User: What surface does this nanobody cover on the glycine betaine monooxygenase reductase subunit (bmoB) of Chromohalobacter israelensis?

Target: MTQNFFNPVTTQTWTNGRHNVRCVKVIQETWDVRTFCFMADQPVLFFFKPGQFVTLELEIDGEAVMRSYTISSSPSVPYSFSITVKRLPDGRVSNWLHENLQVGSELVVHGPVGDFNVIDYPADKVLMLSGGVGVTPLMSMTRWFFDTNANVDLQFVHSARTPRDIIFHRELEHIFSRIPDFRLHIVCERGDESGEPWAGFRGYLAQAMLELMVPDYLEREIFCCGPTPYMKAVKQVLKSNGFDMSHYHEESFGATPADVRADVEELAEQAEAEMEAVDTADMLQVEFSNSGKSIRIMPEETVHAAAAKLGLHIPKACGMGICGTCKVKKLAGEVTMEHNGGITEEDEADGYILSCCSTPKSHVAIEF

Starting nanobody: EVQLVESGGRLVRTGGSLRLSCAASGFTFDYYAMGWFRQAPGKEREVVADISSEGGYTWHADFVKGRFTISRDNAKNTVYLQMNSLKPEDTAVYYCAREDTEYFGEYDHWGQGTQVTVSS

Computed backbone of the complex, before any changes:
């Protein structure tokens, strides 16, 4: 039996384009941040410029969705690549990825692309400034510098809300403890509110704090990524102090290349055309009376899925009709409910259903 | 449903002061950066100020710097714009907006706006 080994001499490098990949590892980085690692089914070398991103091609609730994520891994280990995703309470894509993307999941990505990278802007002295999940492109750059023994003087200033929100904390401490010319500074906005003591810098990154941490910051090539107000505040400090902004680089995650955007628009148009061609006579309306929203779904779809498509958040735990967490009151119509003891006869008599295992038999109205 | 409701817009004299409020509901307010925008008749909408989710990072456009101050009260789910030394050029409809937390730099929800008129 012949084994298929990755041959680094003959294996092709990926190029900017459309790629089929499979999730091979999921890492919980913090309580709300996960790293998803991907490989191709056929051997591929995932080289890229540290700081570049990919764009995920997803289908969420029947809709084509495109979202860009920084490649957080280093190209020094090109046999896979990773993205790092912060889950936001109301975030559509980030919640979907956390809930649905697991080892074995397949998806399409576009890339690698992006002008925010350390290869195109070489320098002997670098300052990295990150806020929150903006750490991800800078982590790729840091891993690259570390793995390649780069001859660079690196200062890294990371801002987080609380100590438990520091993404990659243990790895950053490890890397920065091993190299004399590497220095790490972490600023937490609320040092004690996470329940962990914090002896480091507290508050918000300001000029005085930056001067204490990195006295020569005006002499450095600067790479910055974070929420818009964070990046604008950084630029204000730099400009106010006469920094030559040709040495300042930042990343906004909202930019999708025009060719990728055109492909997404075509796919979305094709999906809508296919849905218009579907005879809606078999669809049933589900109304959510408290929100005033409604949707037509196929009889095989659950009431919970209908709510999710409208952005309504019915609690769900087990999803199998056991725990009762998804219980809602039905005001009108009929459903088929396949439960496993998660609802009582008294609740059913009072008009309650388990939304996660209830499918419509007619048009229905839900008190939600 | 995400809702942003601006209030406080009215007629004021040149040199006067005004405080706008934006009440937010339907989302976890302290996870989102917020912005104030304005649009004068016949002009494009422009950013006036923005503020980070915890309120520690603020930015103000040069044309309002020193005169306007953005702030927020996360306990009240409200973002504010304190406007001092008002000029006739500040006459516009002012909008509150929420930054898209999936990707920086885009605003995904907007209020209906509140009219500010500065008389000479």

Expert: It covers a helix beginning at target Thr228 and Pro229, plus neighbouring loops and strands. CDR1 meets target Pro89 and Asp90, CDR2 spans the helix and the charged Arg161, Glu189 and Arg190, and CDR3 reaches Arg67 and Phe253. Numbering is sequential along each chain, not by an antibody scheme. All structures and binding effects here are computed predictions, not experimental findings.

User: Suppose binder changes Asp50 to Trp, Trp59 to Gln and Glu102 to Tyr are present. Does it become a poorer binder?

Expert: Yes, a far poorer one is predicted. Originally, Asp50 forms a salt bridge with target Lys232, Trp59 rests against that lysine, and Glu102 hydrogen-bonds to target Ser94. The variant cannot be placed reliably, so losing these contacts is only a possible cause. The starting design remains the incumbent, the best so far, on which the next round builds.

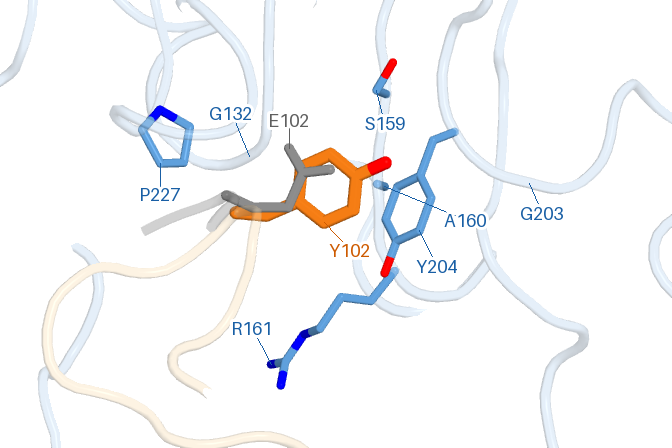
Binder Glu102 to Tyr near target Ser159, Arg161 and Tyr204, with the old binder overlaid on the new pose (old side chain gray, new orange, target blue). Each close-up shows one of several predicted models, with close polar atoms joined by dashes; only those that persist from model to model count as bonds in the text.

User: Predict how Tyr31 to Trp, Ser52 to His, Glu102 to Thr and Gly105 to Ser affect complex formation.

Expert: It is predicted to be strongly disfavoured. In the incumbent, Tyr31 touches target Leu88, Pro89 and Arg161, Ser52 touches target Pro229, and Glu102 and the Gly105 backbone hydrogen-bond to target Ser94 and Thr228, respectively. Histidine might crowd the proline, but the new pose is too uncertain to tell. The incumbent stays.

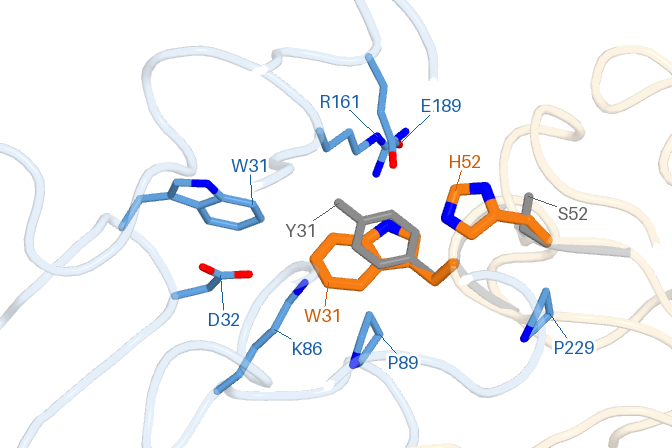
Binder Tyr31 to Trp and Ser52 to His, overlaid on the new pose near target Pro89, Arg161 and Pro229.

User: What happens to binding with Ala33 to Ser, Gly35 to Ser, Ser53 to Asp and Thr101 to Ser?

Expert: It is expected to rise greatly, and this becomes the incumbent. Position 53, previously without a stable partner, gains a salt bridge to target Arg161, though near the like-charged Glu189. Ser101 settles against target Leu88, which threonine only grazes. Position 33 still touches target Pro229, and 35 stays off the interface. Binder Glu102 also gains a salt bridge to target Arg67. Better charge pairing and fit may contribute, but no change can be credited alone.

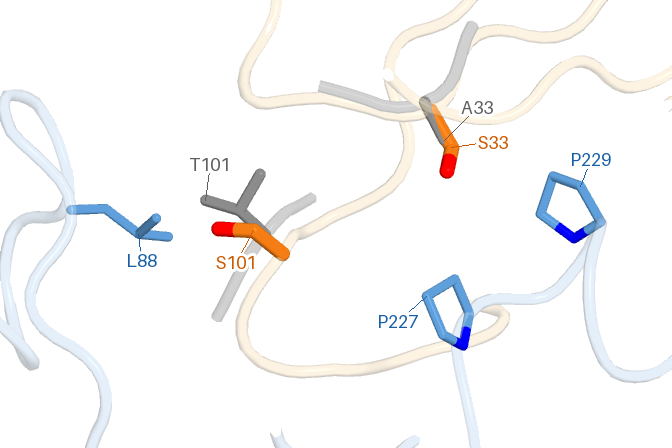
Binder Ala33 to Ser and Thr101 to Ser, with target Leu88, Pro227 and Pro229.

User: What is the net effect of Tyr31 to Trp, Asp53 to Trp and Tyr103 to His?

Expert: Essentially none is predicted, so the incumbent stays. Binder Trp31 keeps contact with target Pro89, while Trp53 trades the salt bridge to target Arg161 for packing against it. His103 retains tyrosine's contacts with target Arg67, Ser68 and Phe253 and adds a hydrogen bond to Arg67. Gains and losses may cancel.

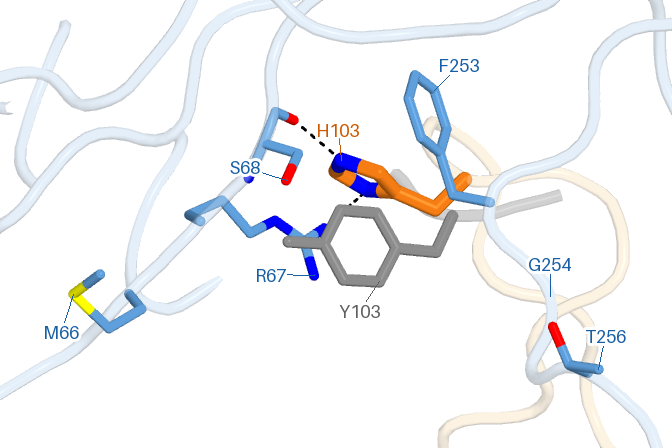
Binder Tyr103 to His, with target Arg67, Ser68 and Phe253.

User: Suppose only Tyr103 to Asp is present. Is the binder poorer?

Expert: Yes, it is predicted to be poorer, and the change is dropped. Aspartate forms a salt bridge with target Arg261 but gives up packing against Arg67, Ser68 and Phe253, along with the hydrogen bond to Ser68's backbone. Since both tyrosine and histidine make those contacts, this site probably prefers a flat ring to a short, charged side chain.

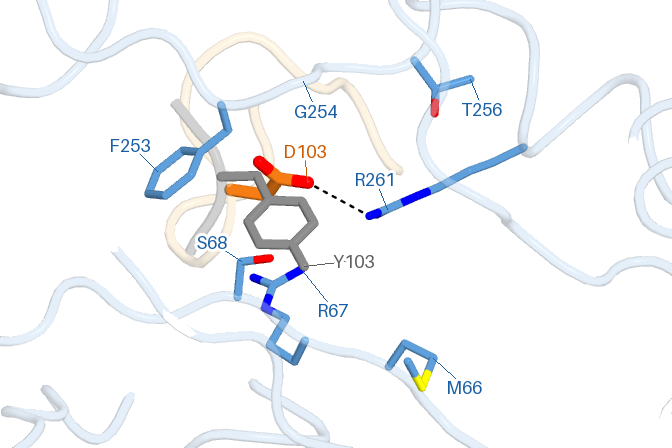
Binder Tyr103 to Asp, with target Arg67, Phe253 and Arg261.

User: Predict how Asp53 to Trp and Glu54 to Asp affect complex formation.

Expert: It is predicted to be slightly favoured, and both changes carry forward. Trp53 loses the salt bridge but lies against target Arg161 and Arg190 and hydrogen-bonds to Glu189, which aspartate may repel. The shorter Asp54 lets go of target Arg161, keeps the Arg190 salt bridge and hydrogen-bonds to Tyr204. A ring beside an acid may suit this mixed-charge patch better than two acids.

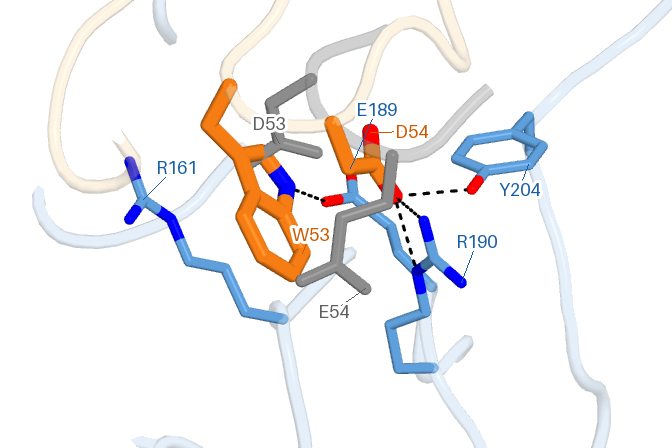
Binder Asp53 to Trp and Glu54 to Asp, with target Arg161, Glu189, Arg190 and Tyr204.

User: What happens to binding with Ser35 to Gly, Asp54 to Glu and Tyr103 to His?

Expert: It is expected to go down, so the incumbent holds. Glu54 regains target Arg161 but loses Tyr204, and binder Trp53 slips off target Arg190. His103 keeps most of tyrosine's contacts, though not target Ala255. Neither residue at 35 makes a lasting contact. The CDR2 rearrangement may matter, but this round cannot separate the causes.

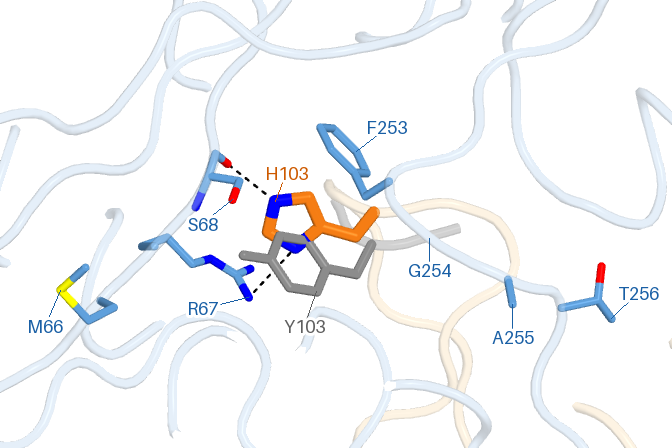
Binder Tyr103 to His, with target Arg67, Ser68, Phe253 and Ala255.

User: What is the net effect of Glu102 to Tyr and Tyr107 to Asn?

Expert: A large net loss in predicted binding, so neither is kept. Glu102 pairs with target Arg67 and hydrogen-bonds to Tyr69. The variant docks differently, putting Tyr102 against target Ser159, Tyr204 and Tyr230, while position 107 moves from brushing target Thr228 to touching Pro257. Every round replacing Glu102 fares badly, suggesting it anchors CDR3, although it never changes alone.

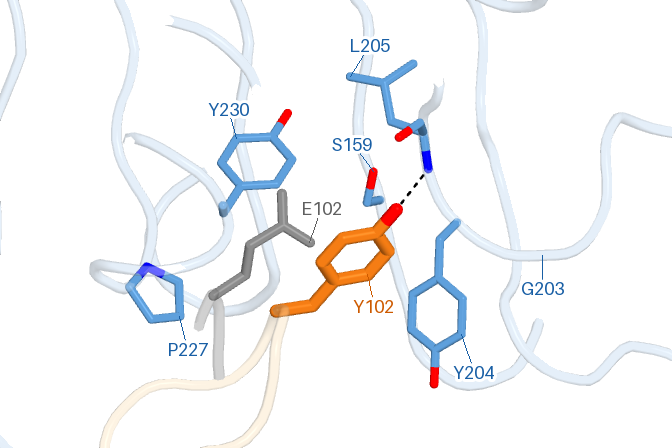
Binder Glu102 to Tyr, overlaid on the new pose near target Ser159, Tyr204 and Tyr230.

User: Suppose Tyr31 to Phe, Gly55 to Ser and Tyr103 to His are present. Is the binder poorer?

Expert: No, it is predicted to be slightly better and becomes the incumbent. Phe31 preserves the contact with target Pro89 and the backbone hydrogen bond to Arg161, so the hydroxyl seems dispensable. Position 55 still has no stable partner. His103 keeps target Arg67, Ser68 and Phe253 but loses Ala255. These contacts do not explain the gain.

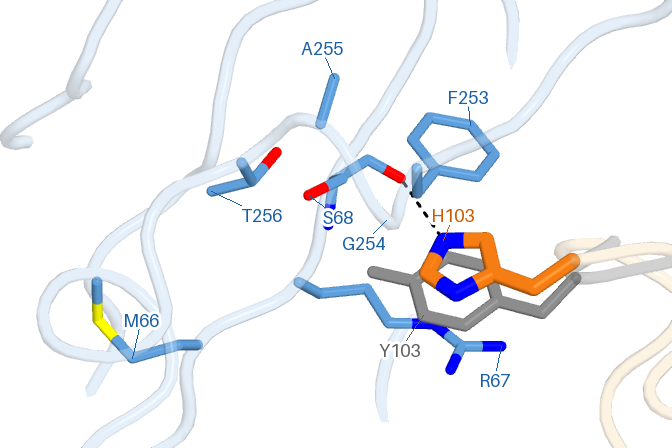
Binder Tyr103 to His, with target Arg67, Ser68 and Phe253.

User: Predict how Thr58 to Val and Gly105 to Ser affect complex formation.

Expert: They are predicted to leave it about unchanged, and neither is kept. Position 58 stays off the interface. Ser105 retains glycine's backbone hydrogen bond to target Thr228 and also bonds through its side chain, which may merely replace an interaction with water.

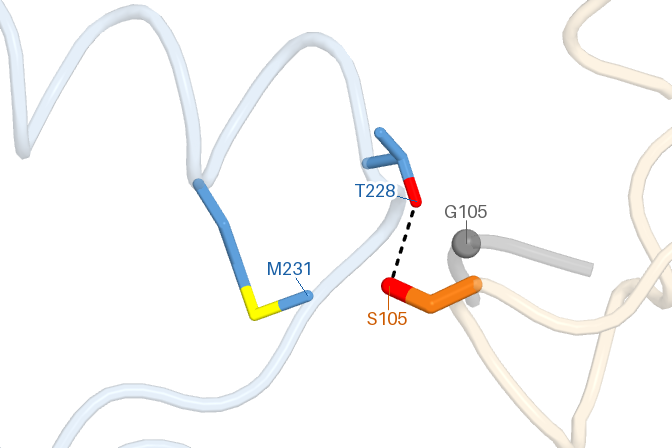
Binder Gly105 to Ser, with target Thr228 and Met231.

User: What happens to binding with Phe27 to Arg and Trp53 to Tyr?

Expert: It is expected to stay put, as does the incumbent. Arg27 loses phenylalanine's contact with target Asp90, but binder Val2 and Thr28 take over there. Tyr53 reproduces tryptophan's packing against target Arg161 and Arg190 and its hydrogen bond to Glu189, suggesting that either hydrogen-bonding ring serves.

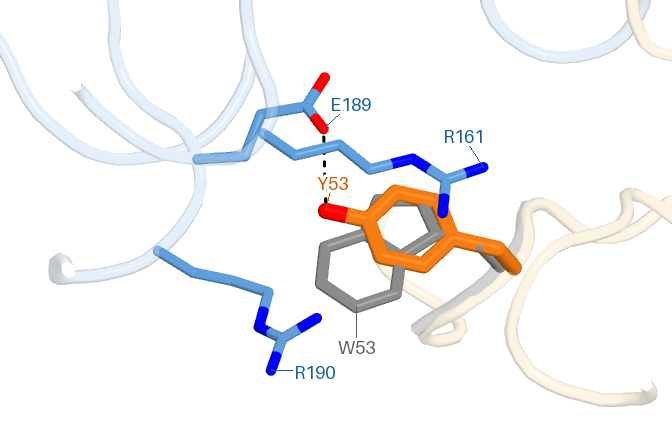
Binder Trp53 to Tyr, with target Arg161, Glu189 and Arg190.

User: What is the net effect of Thr58 to Val and Gly105 to Asn?

Expert: No net effect is predicted, and the incumbent remains. Position 58 again lacks a partner. Asn105 keeps the backbone bond to target Thr228 and adds hydrogen bonds to Thr228 and Glu250, while binder Phe104 loses target Val133. As with serine, extra polar contacts here bring no evident benefit.

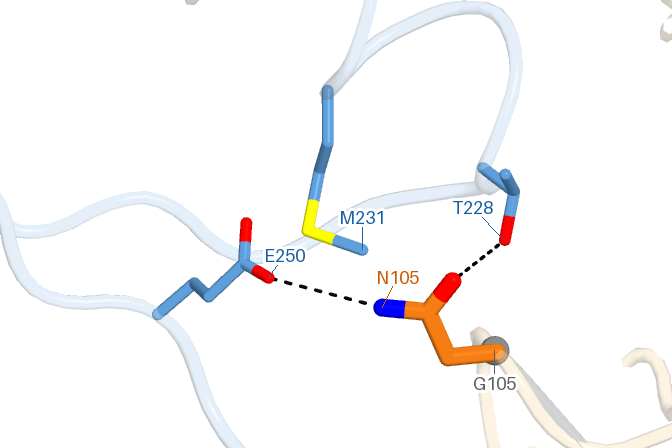
Binder Gly105 to Asn, overlaid on the new pose near target Thr228, Met231 and Glu250.

User: Suppose Ser35 to Gly, Thr58 to Val and the framework change Ala61 to Lys are present. Is the binder poorer?

Expert: Yes, it is predicted to be poorer, so the incumbent stays. None of these positions holds a target contact before or after, leaving the loss unexplained. Val58 also appears in neutral rounds, whereas both rounds restoring Gly35 lose ground. Ser35 might support the binding loops indirectly, but Lys61 could also be responsible.

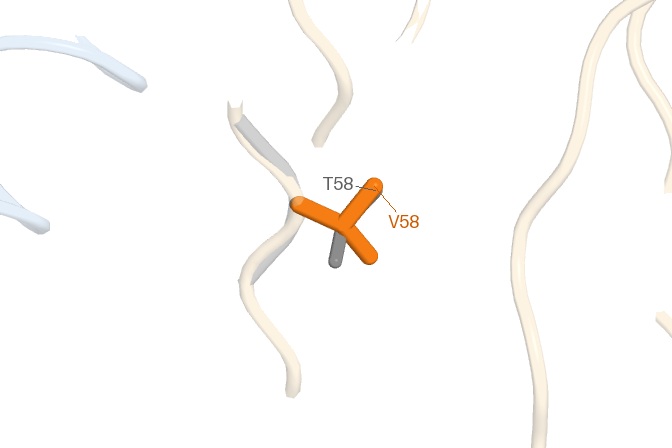
Binder Thr58 to Val, overlaid on the new pose, with no target residue close enough to draw.

User: Predict how Ser33 to Met and Tyr57 to Trp affect complex formation.

Expert: It is predicted to be strongly disfavoured, so both are dropped. In the incumbent, Ser33 touches target Pro229, while Tyr57 nestles among target Tyr204, Leu205, Pro229, Tyr230 and Ala233 and hydrogen-bonds to Leu205's backbone. Larger side chains may not fit, though the variant yields no trustworthy pose to confirm this.

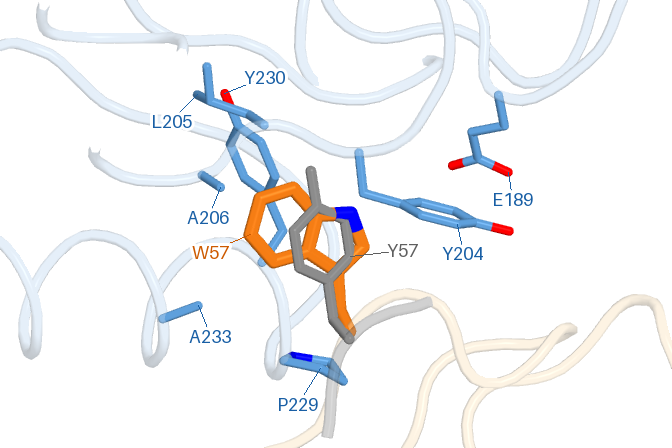
Binder Tyr57 to Trp, with target Tyr204, Leu205, Pro229 and Tyr230.

User: Which design is best overall, and what does this target want?

Expert: The incumbent from round nine, predicted to bind far better than the start, with a confidently modelled interface. It carries Phe31, Ser33, Ser35, Trp53, Asp54, Ser55, Ser101 and His103.

Final nanobody: EVQLVESGGRLVRTGGSLRLSCAASGFTFDFYSMSWFRQAPGKEREVVADISWDSGYTWHADFVKGRFTISRDNAKNTVYLQMNSLKPEDTAVYYCAREDSEHFGEYDHWGQGTQVTVSS

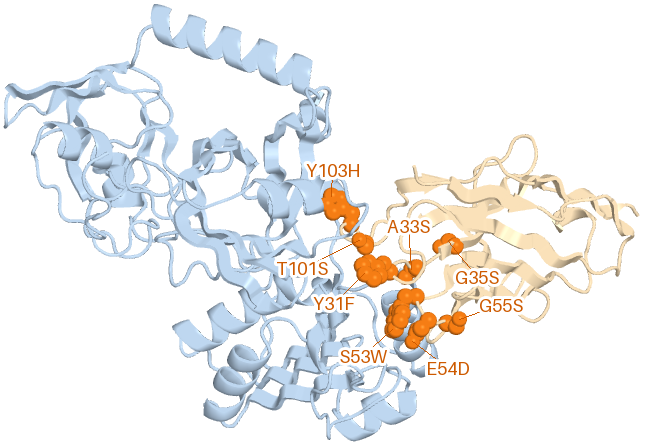
The final complex, with the target pale blue, the binder pale orange and side chains that differ from the start as orange spheres.

The predictions favour Trp or Tyr at binder position 53 against target Arg161, Glu189 and Arg190, beside Asp54 reaching target Arg190 and Tyr204. In CDR3, they favour Glu102 paired with target Arg67, and His or Tyr at 103 against target Arg67, Ser68 and Phe253. Around target Pro229, they favour keeping Tyr57 and small residues at 33 and 52. The best design also retains Asp50 and Trp59 at target Lys232, while position 105, bonded through its backbone to target Thr228, tolerates Gly, Ser or Asn.

The predictions argue against aspartate at 103, replacing Glu102, adding bulk around target Pro229 and restoring Gly35. Only the first rests on an isolated change; the others are inferred from combinations.